A binder for this site on the DUF5666 domain-containing protein from Candidatus Acidoferrum panamensis faces a mixed chemical problem. The strands and loops present valines, a leucine, a proline and a phenylalanine among aspartates and asparagines, so covering the greasy groups risks stripping water from their polar neighbours.

The target sequence is: MPVIQKEISVAANSVNDNILSGSSFEFLRSNSVVSIGLTGSATGLVANIQSGADIVLEESPLIVKTTMPVIPDDFAYNDVGVAGDRLVLRVRNTTAGALTVRAIVQVTSL

The starting design, an 86-residue minibinder that meets the site with two helices, is: SNPMEDELREEQRKWLIPNTKILFRVISADLMRALKKGKMSKEEVLAEIDRKYERTVRVFFERSGVDVKEHLREAYLRFREEVKNQ

Folding the sequences together gives this model.
Amino acid sequence: MPVIQKEISVAANSVNDNILSGSSFEFLRSNSVVSIGLTGSATGLVANIQSGADIVLEESPLIVKTTMPVIPDDFAYNDVGVAGDRLVLRVRNTTAGALTVRAIVQVTSL
Amino acid sequence: SNPMEDELREEQRKWLIPNTKILFRVISADLMRALKKGKMSKEEVLAEIDRKYERTVRVFFERSGVDVKEHLREAYLRFREEVKNQ
């Protein structure tokens, strides 16, 4: 079962437009269950998730944890995705200092 | 549309329903684990499965023209009863 893990620094008062950009999971190959775990190094990171045209998570604060999130315990999102959907995982840092986002993305397809 | 495209679309629809049932079962199992671990309350899980059921029906209809509502109904209602009985 394929999994993508990302650890990315987000600069002060900045946005990473899509953590999944360029990855094999940016576009769903088949109908699947999409599971996303997100943690932040400190308070102040906010996530927005889109699946195709659907906004499926809006302005959701990240759990503060200094290690990689564990699925399913640290789910930020868990729902069906439709073949051809573009997954957008946008993270905004609302603080005056750089923060680290840790993400795990799992796509369960048949 | 021409007859060949209609036939291919019909064949794709045959696999869609069984596959969607399996995917919906995966989501339900994930919610039940969250409930049993104390990560979500019964009320939160019921709200989430209602929302996920509605969304699943909508997105698959929008993309495939197939209405999976009745195909998923039994599993959906059974899951709600399971949550209530926790």

Every structure and outcome below is a computed prediction, and none is a laboratory measurement.

Round 1 gives the binder p.Arg63His, which is predicted to outperform the starting design in binding the target. On helix 2, Arg63 rests against target Val82 and forms a salt bridge with target Asp85. Histidine gives up the bridge but touches both Val82 and Ala83, suggesting that a compact ring suits this target loop. The variant becomes the current lead.

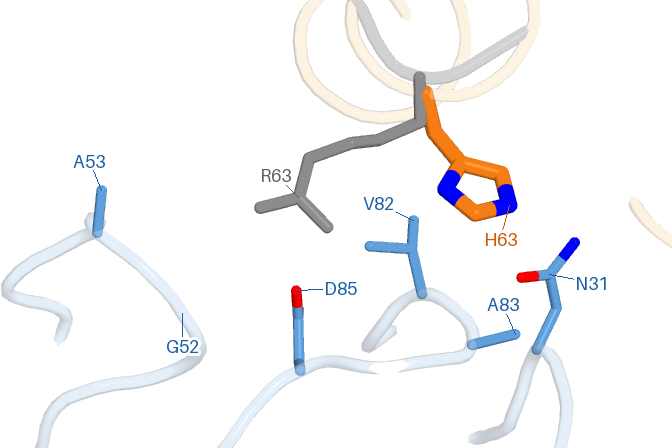
The p.Arg63His edit, with the old side chain gray, the new one orange, and target residues including Val82, Ala83 and Asp85 blue. In every panel, a dashed line is a polar contact in that particular model; the text follows the consensus of the predictions, so the two can differ.

In round 2, the p.Ile22Arg mutant is expected to bind less avidly than the current lead. Either side chain reaches from helix 1 to target Leu110, but with arginine the binder shifts. A branched hydrocarbon is probably a better partner for leucine than a long, charged chain. Ile22 stays.

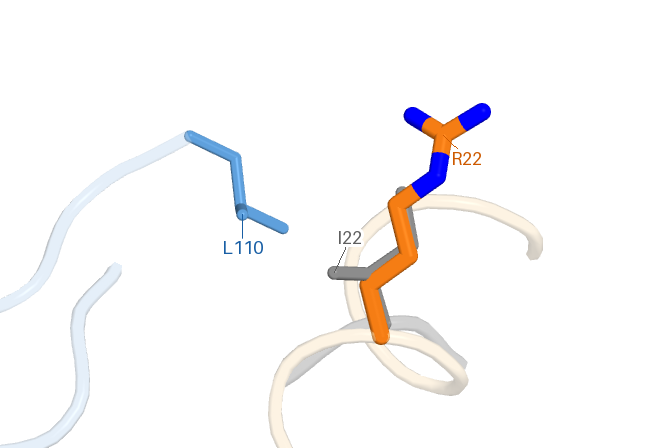
The p.Ile22Arg edit beside target Leu110.

The binder with p.Lys39Gly, in round 3, is predicted to underperform the current lead. Lys39 sits in a loop and leans on target Asp73, whereas glycine makes no lasting contact. Binder His63 also loses target Ala83. Removing a positive side chain near an acid, or loosening the loop, could account for this, and lysine is retained.

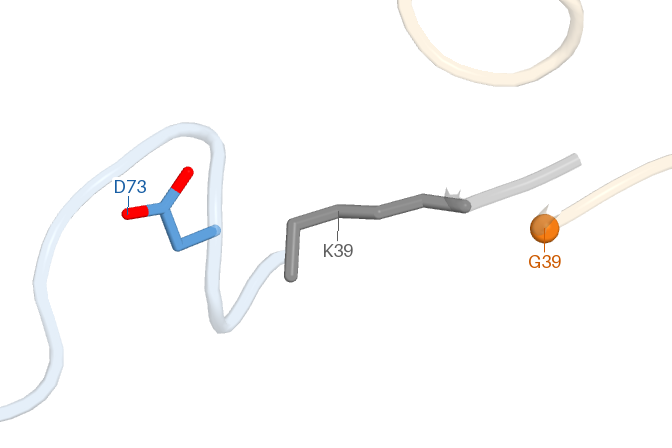
The p.Lys39Gly edit beside target Asp73.

In round 4, the p.Phe60Gly variant's modelled grip is looser than before. The helix 2 ring had covered target Asn31, Val80 and Val82, while glycine offers only a backbone hydrogen bond to Asn31. Helix 1 contacts also rearrange: among other changes, binder Ile22 loses target Leu110 and binder Arg33 gains a salt bridge to target Asp73. The gains apparently cannot replace the ring, so Phe60 remains.

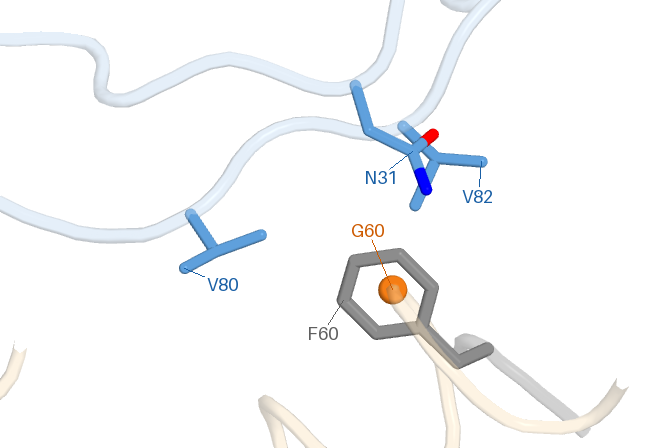
The p.Phe60Gly edit with target Asn31, Val80 and Val82.

Round 5 brings p.Arg58Asn, which falls far below the current lead in predicted binding. Arg58, on helix 2, pairs with target Asp54, and the variant cannot be placed on the target with confidence. Short, neutral asparagine presumably lacks the reach and charge for that bridge. The edit is dropped.

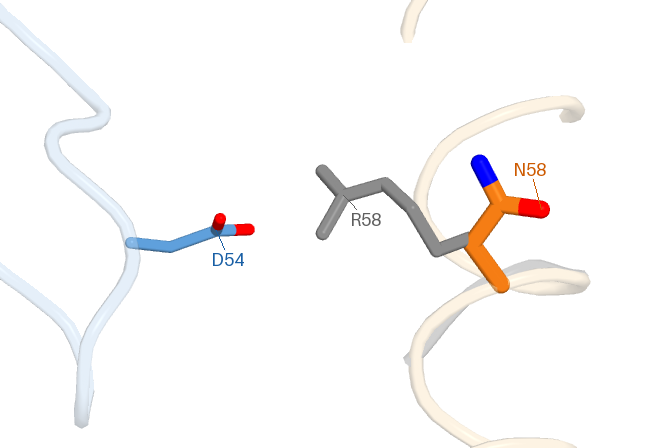
The p.Arg58Asn edit with target Asp54, the variant laid onto the earlier pose.

The p.Arg55His mutant of round 6 is expected to bind far less avidly than the current lead. From helix 2, Arg55 bridges target Asp54 and Asp79, lies against Val56 and hydrogen-bonds to the Val80 backbone. With histidine, no reliable binding arrangement emerges. A shorter, mostly uncharged side chain probably cannot serve all these partners as a guanidinium group does, and Arg55 stays.

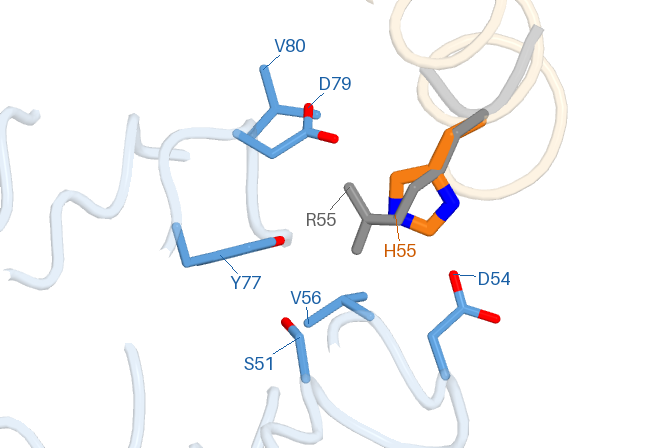
The p.Arg55His variant laid onto the earlier pose, near target Asp54, Val56, Asp79 and Val80.

In round 7, the binder with p.Phe60His is predicted to underperform the current lead by a wide margin. Histidine keeps target Val80 but loses Asn31 and Val82, suggesting that a polar ring is a poor substitute beside valines. The contacts do not explain why it costs more than glycine. It is not kept.

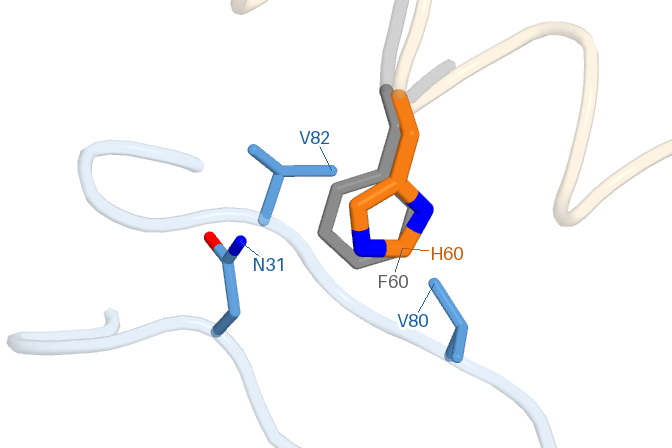
The p.Phe60His edit with target Asn31, Val80 and Val82.

In round 8, the p.Asp30Asn/p.Ala34Leu variant's computed grip is tighter than before. Both positions lie on helix 1. Asn30 preserves the aspartate's hydrogen bond to target Asn78 and also touches target Phe75. Where Ala34 had no steady partner, Leu34 reaches target Pro72 and Phe75. Added hydrophobic cover may help, as may shedding a negative charge near an acidic surface, but the two effects cannot be separated here. Both edits enter the current lead.

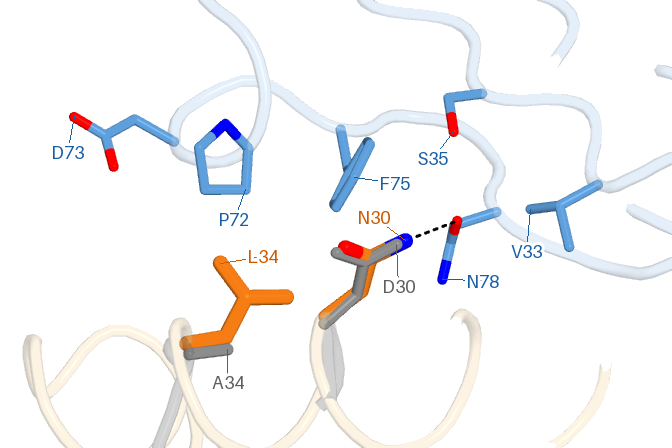
The p.Asp30Asn/p.Ala34Leu edits with target residues including Pro72, Asp73, Phe75 and Asn78.

Round 9 introduces p.Asn19Asp/p.Val59Pro, which is predicted to bind far worse than the current lead. Asn19 on helix 1 had touched target Leu110, and Val59 on helix 2 target Val82. The double mutant has no trustworthy placement. Proline may disrupt the helix and aspartate may sit badly by leucine, but neither is tested alone. Both are discarded.

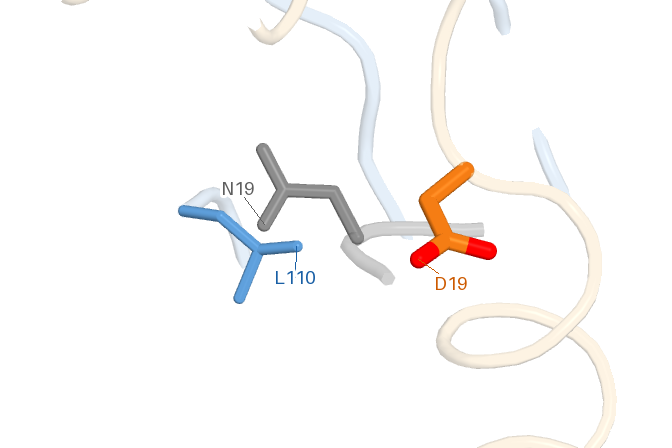
The p.Asn19Asp edit with target Leu110, the variant laid onto the earlier pose.

The p.Ile27Ala mutant of round 10 is expected to bind much less avidly than the current lead. Ile27 extends from helix 1 to target Val33, Asp79 and Val80, and with alanine the binding mode becomes uncertain. A lone methyl group likely leaves a gap between the valines. Ile27 is retained.

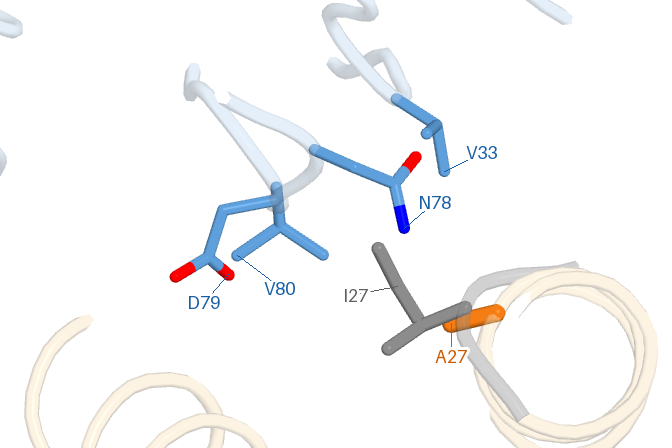
The p.Ile27Ala variant laid onto the earlier pose, with target Val33, Asn78, Asp79 and Val80.

In round 11, the binder with p.Leu16Phe/p.Leu23Phe trails the current lead badly in the prediction. On helix 1, Leu16 had only grazed target Asn31, while Leu23 nestled among target Asn31, Ser32, Val33 and Leu110. The binder now docks differently, with Phe16 on target Val33, Thr108 and Leu110, and Phe23 on target Val56, Ala76, Tyr77 and Asn78. The rings may be too bulky for the original fit, though neither can be blamed alone. Both leucines stay.

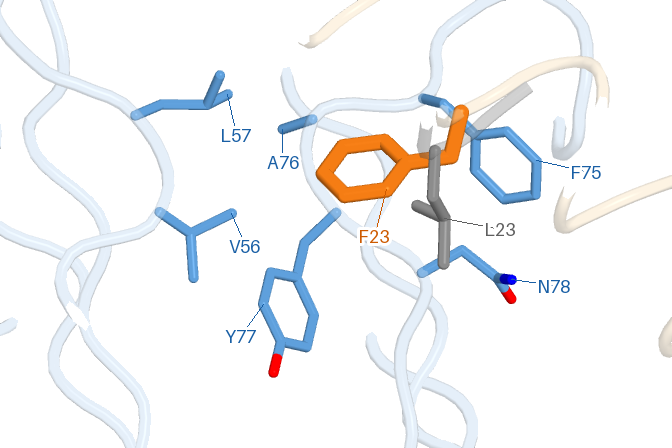
The p.Leu23Phe edit near target Val56, Ala76, Tyr77 and Asn78, the old binder laid onto the new pose.

In round 12, the p.Phe60Asn variant's modelled grip is far looser than before. The binder changes orientation, and asparagine merely brushes target Asn31 and Leu110, losing the ring's contacts with Val80 and Val82. As with glycine and histidine, the likely deficit is nonpolar surface, and the edit is set aside.

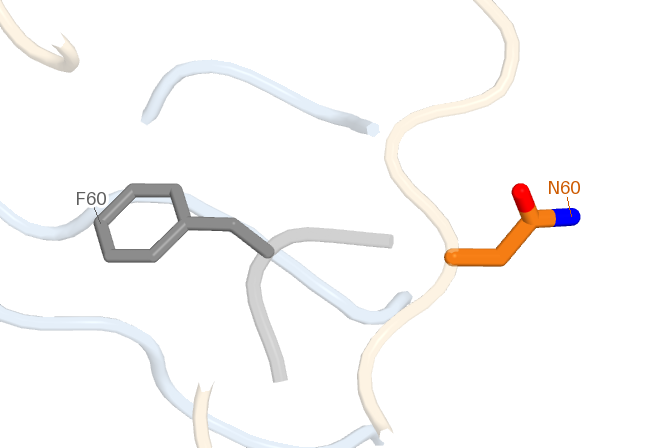
The p.Phe60Asn edit, the old binder laid onto the new pose, with no target residue near enough to draw.

Round 13 makes p.Val26Ile, which roughly matches the current lead in predicted binding. Either helix 1 residue meets target Val33, while binder Lys52 loses its packing against target Asp79. The extra carbon seems tolerated but unrewarded, so Val26 remains.

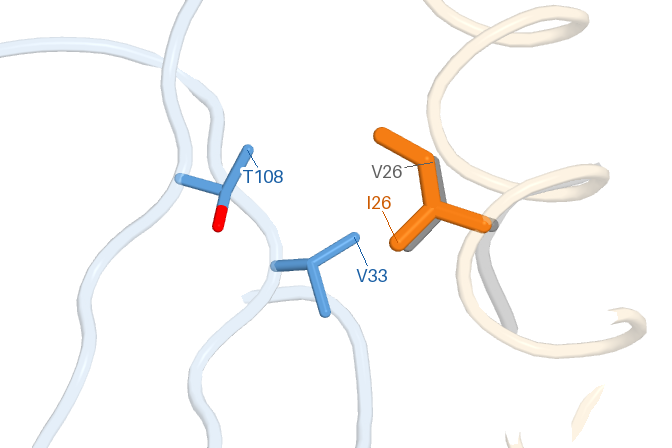
The p.Val26Ile edit with target Val33 and Thr108.

The p.Arg55Leu mutant of round 14 is expected to bind far less avidly than the current lead. Leucine cannot form arginine's bridges to target Asp54 and Asp79 or its hydrogen bond to the Val80 backbone, and no convincing complex results. Together with histidine, this points to a need for charge and reach. Arg55 stays.

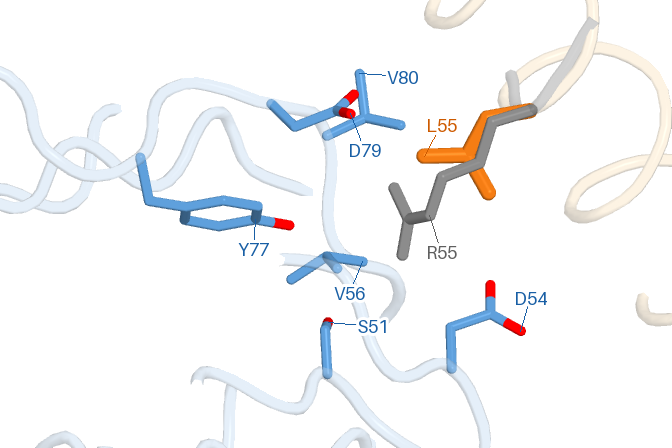
The p.Arg55Leu variant laid onto the earlier pose, near target Asp54, Val56, Asp79 and Val80.

In round 15, the binder with p.Asn19Glu is predicted to outbind the current lead. Glutamate keeps the contact with target Leu110 and adds packing and a hydrogen bond with target Asn31, although binder Lys52 stops packing against target Asp79. The longer chain plausibly brings an acceptor within reach of the Asn31 amide. The edit is carried forward.

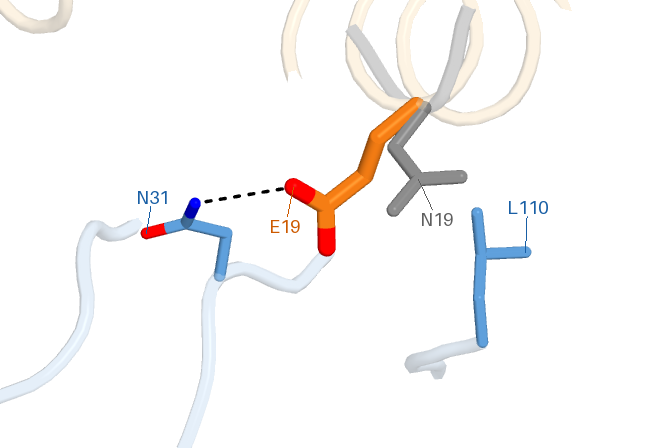
The p.Asn19Glu edit with target Asn31 and Leu110.

Round 16 repeats p.Ile22Arg on the updated lead, and the computed grip is far looser than before. This time arginine has no persistent contact to replace isoleucine's with target Leu110. Binder Glu19 loses that leucine too, and binder Phe60 loses target Val82. The isoleucine appears to help seat the wider interface, and it is retained.

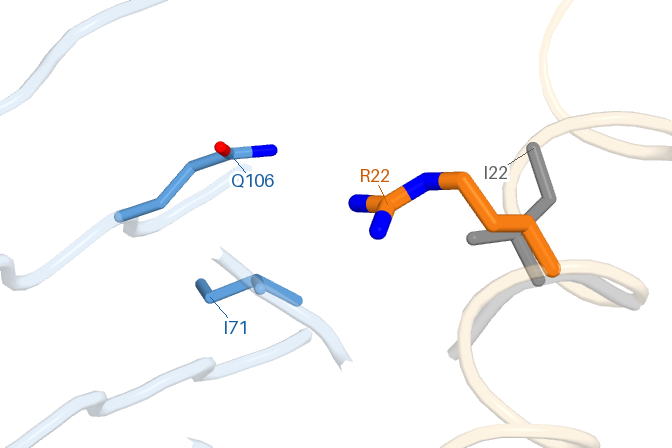
The p.Ile22Arg edit with target Ile71 and Gln106, the old binder laid onto the new pose.

The binder with p.Arg33Ile, in round 17, is predicted to bind about as well as the current lead. Both side chains reach from helix 1 to target Pro72, suggesting that this contact needs no charge. The edit is not adopted.

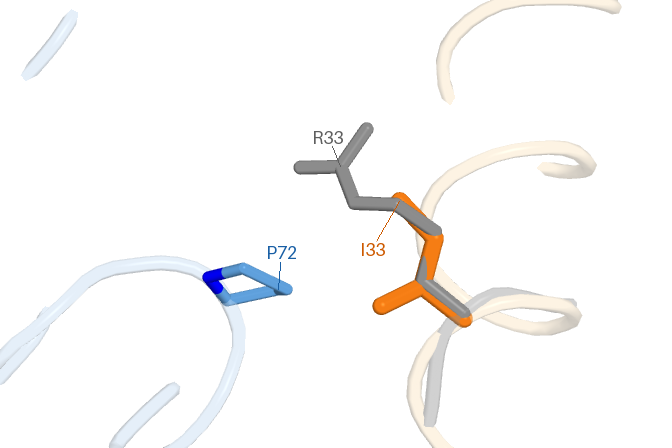
The p.Arg33Ile edit beside target Pro72.

The best design overall carries p.Asn19Glu/p.Asp30Asn/p.Ala34Leu/p.Arg63His. It is predicted to bind far better than the start, with a confidently modelled interface.

Its sequence is: SNPMEDELREEQRKWLIPETKILFRVISANLMRLLKKGKMSKEEVLAEIDRKYERTVRVFFEHSGVDVKEHLREAYLRFREEVKNQ

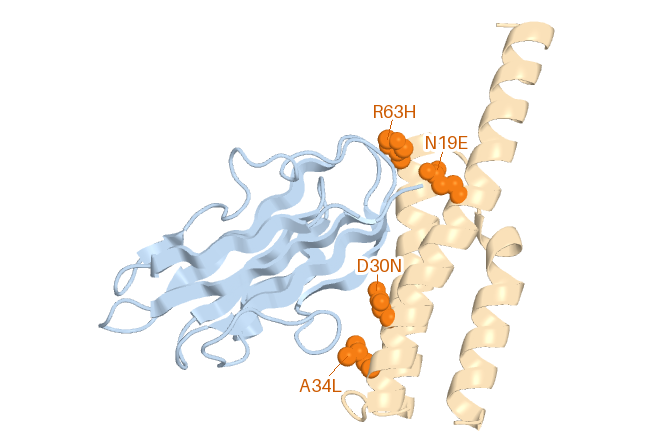
The final complex, with the target pale blue, the binder pale orange, and side chains that differ from the start as orange spheres.

The predictions favor a hydrophobic centre flanked by well-matched polar groups. On the binder, the centre calls for aliphatic Ile22 against target Leu110, Ile27 against target Val33 and Val80, and the nonpolar ring of Phe60 over target Val80 and Val82. Binder Leu23 and Val59 join this patch, though each is changed only in a pair. The target's acids call for long, positive side chains, with binder Arg55 and Arg58 both engaging target Asp54, Arg55 also holding target Asp79, and Lys39 lying by target Asp73.

Around the rim, the predictions favor binder Glu19 for bonding to target Asn31, His63 beside target Val82, and Asn30 together with Leu34 over target Asn78, Phe75 and Pro72. Binder positions 26 and 33 accept isoleucine without gain. The changes to avoid are shrinking the central hydrophobic residues, making them polar or charged, and removing the positive side chains at 39, 55 or 58. Paired edits also cast suspicion on proline within helix 2 and on bulky rings at 16 and 23.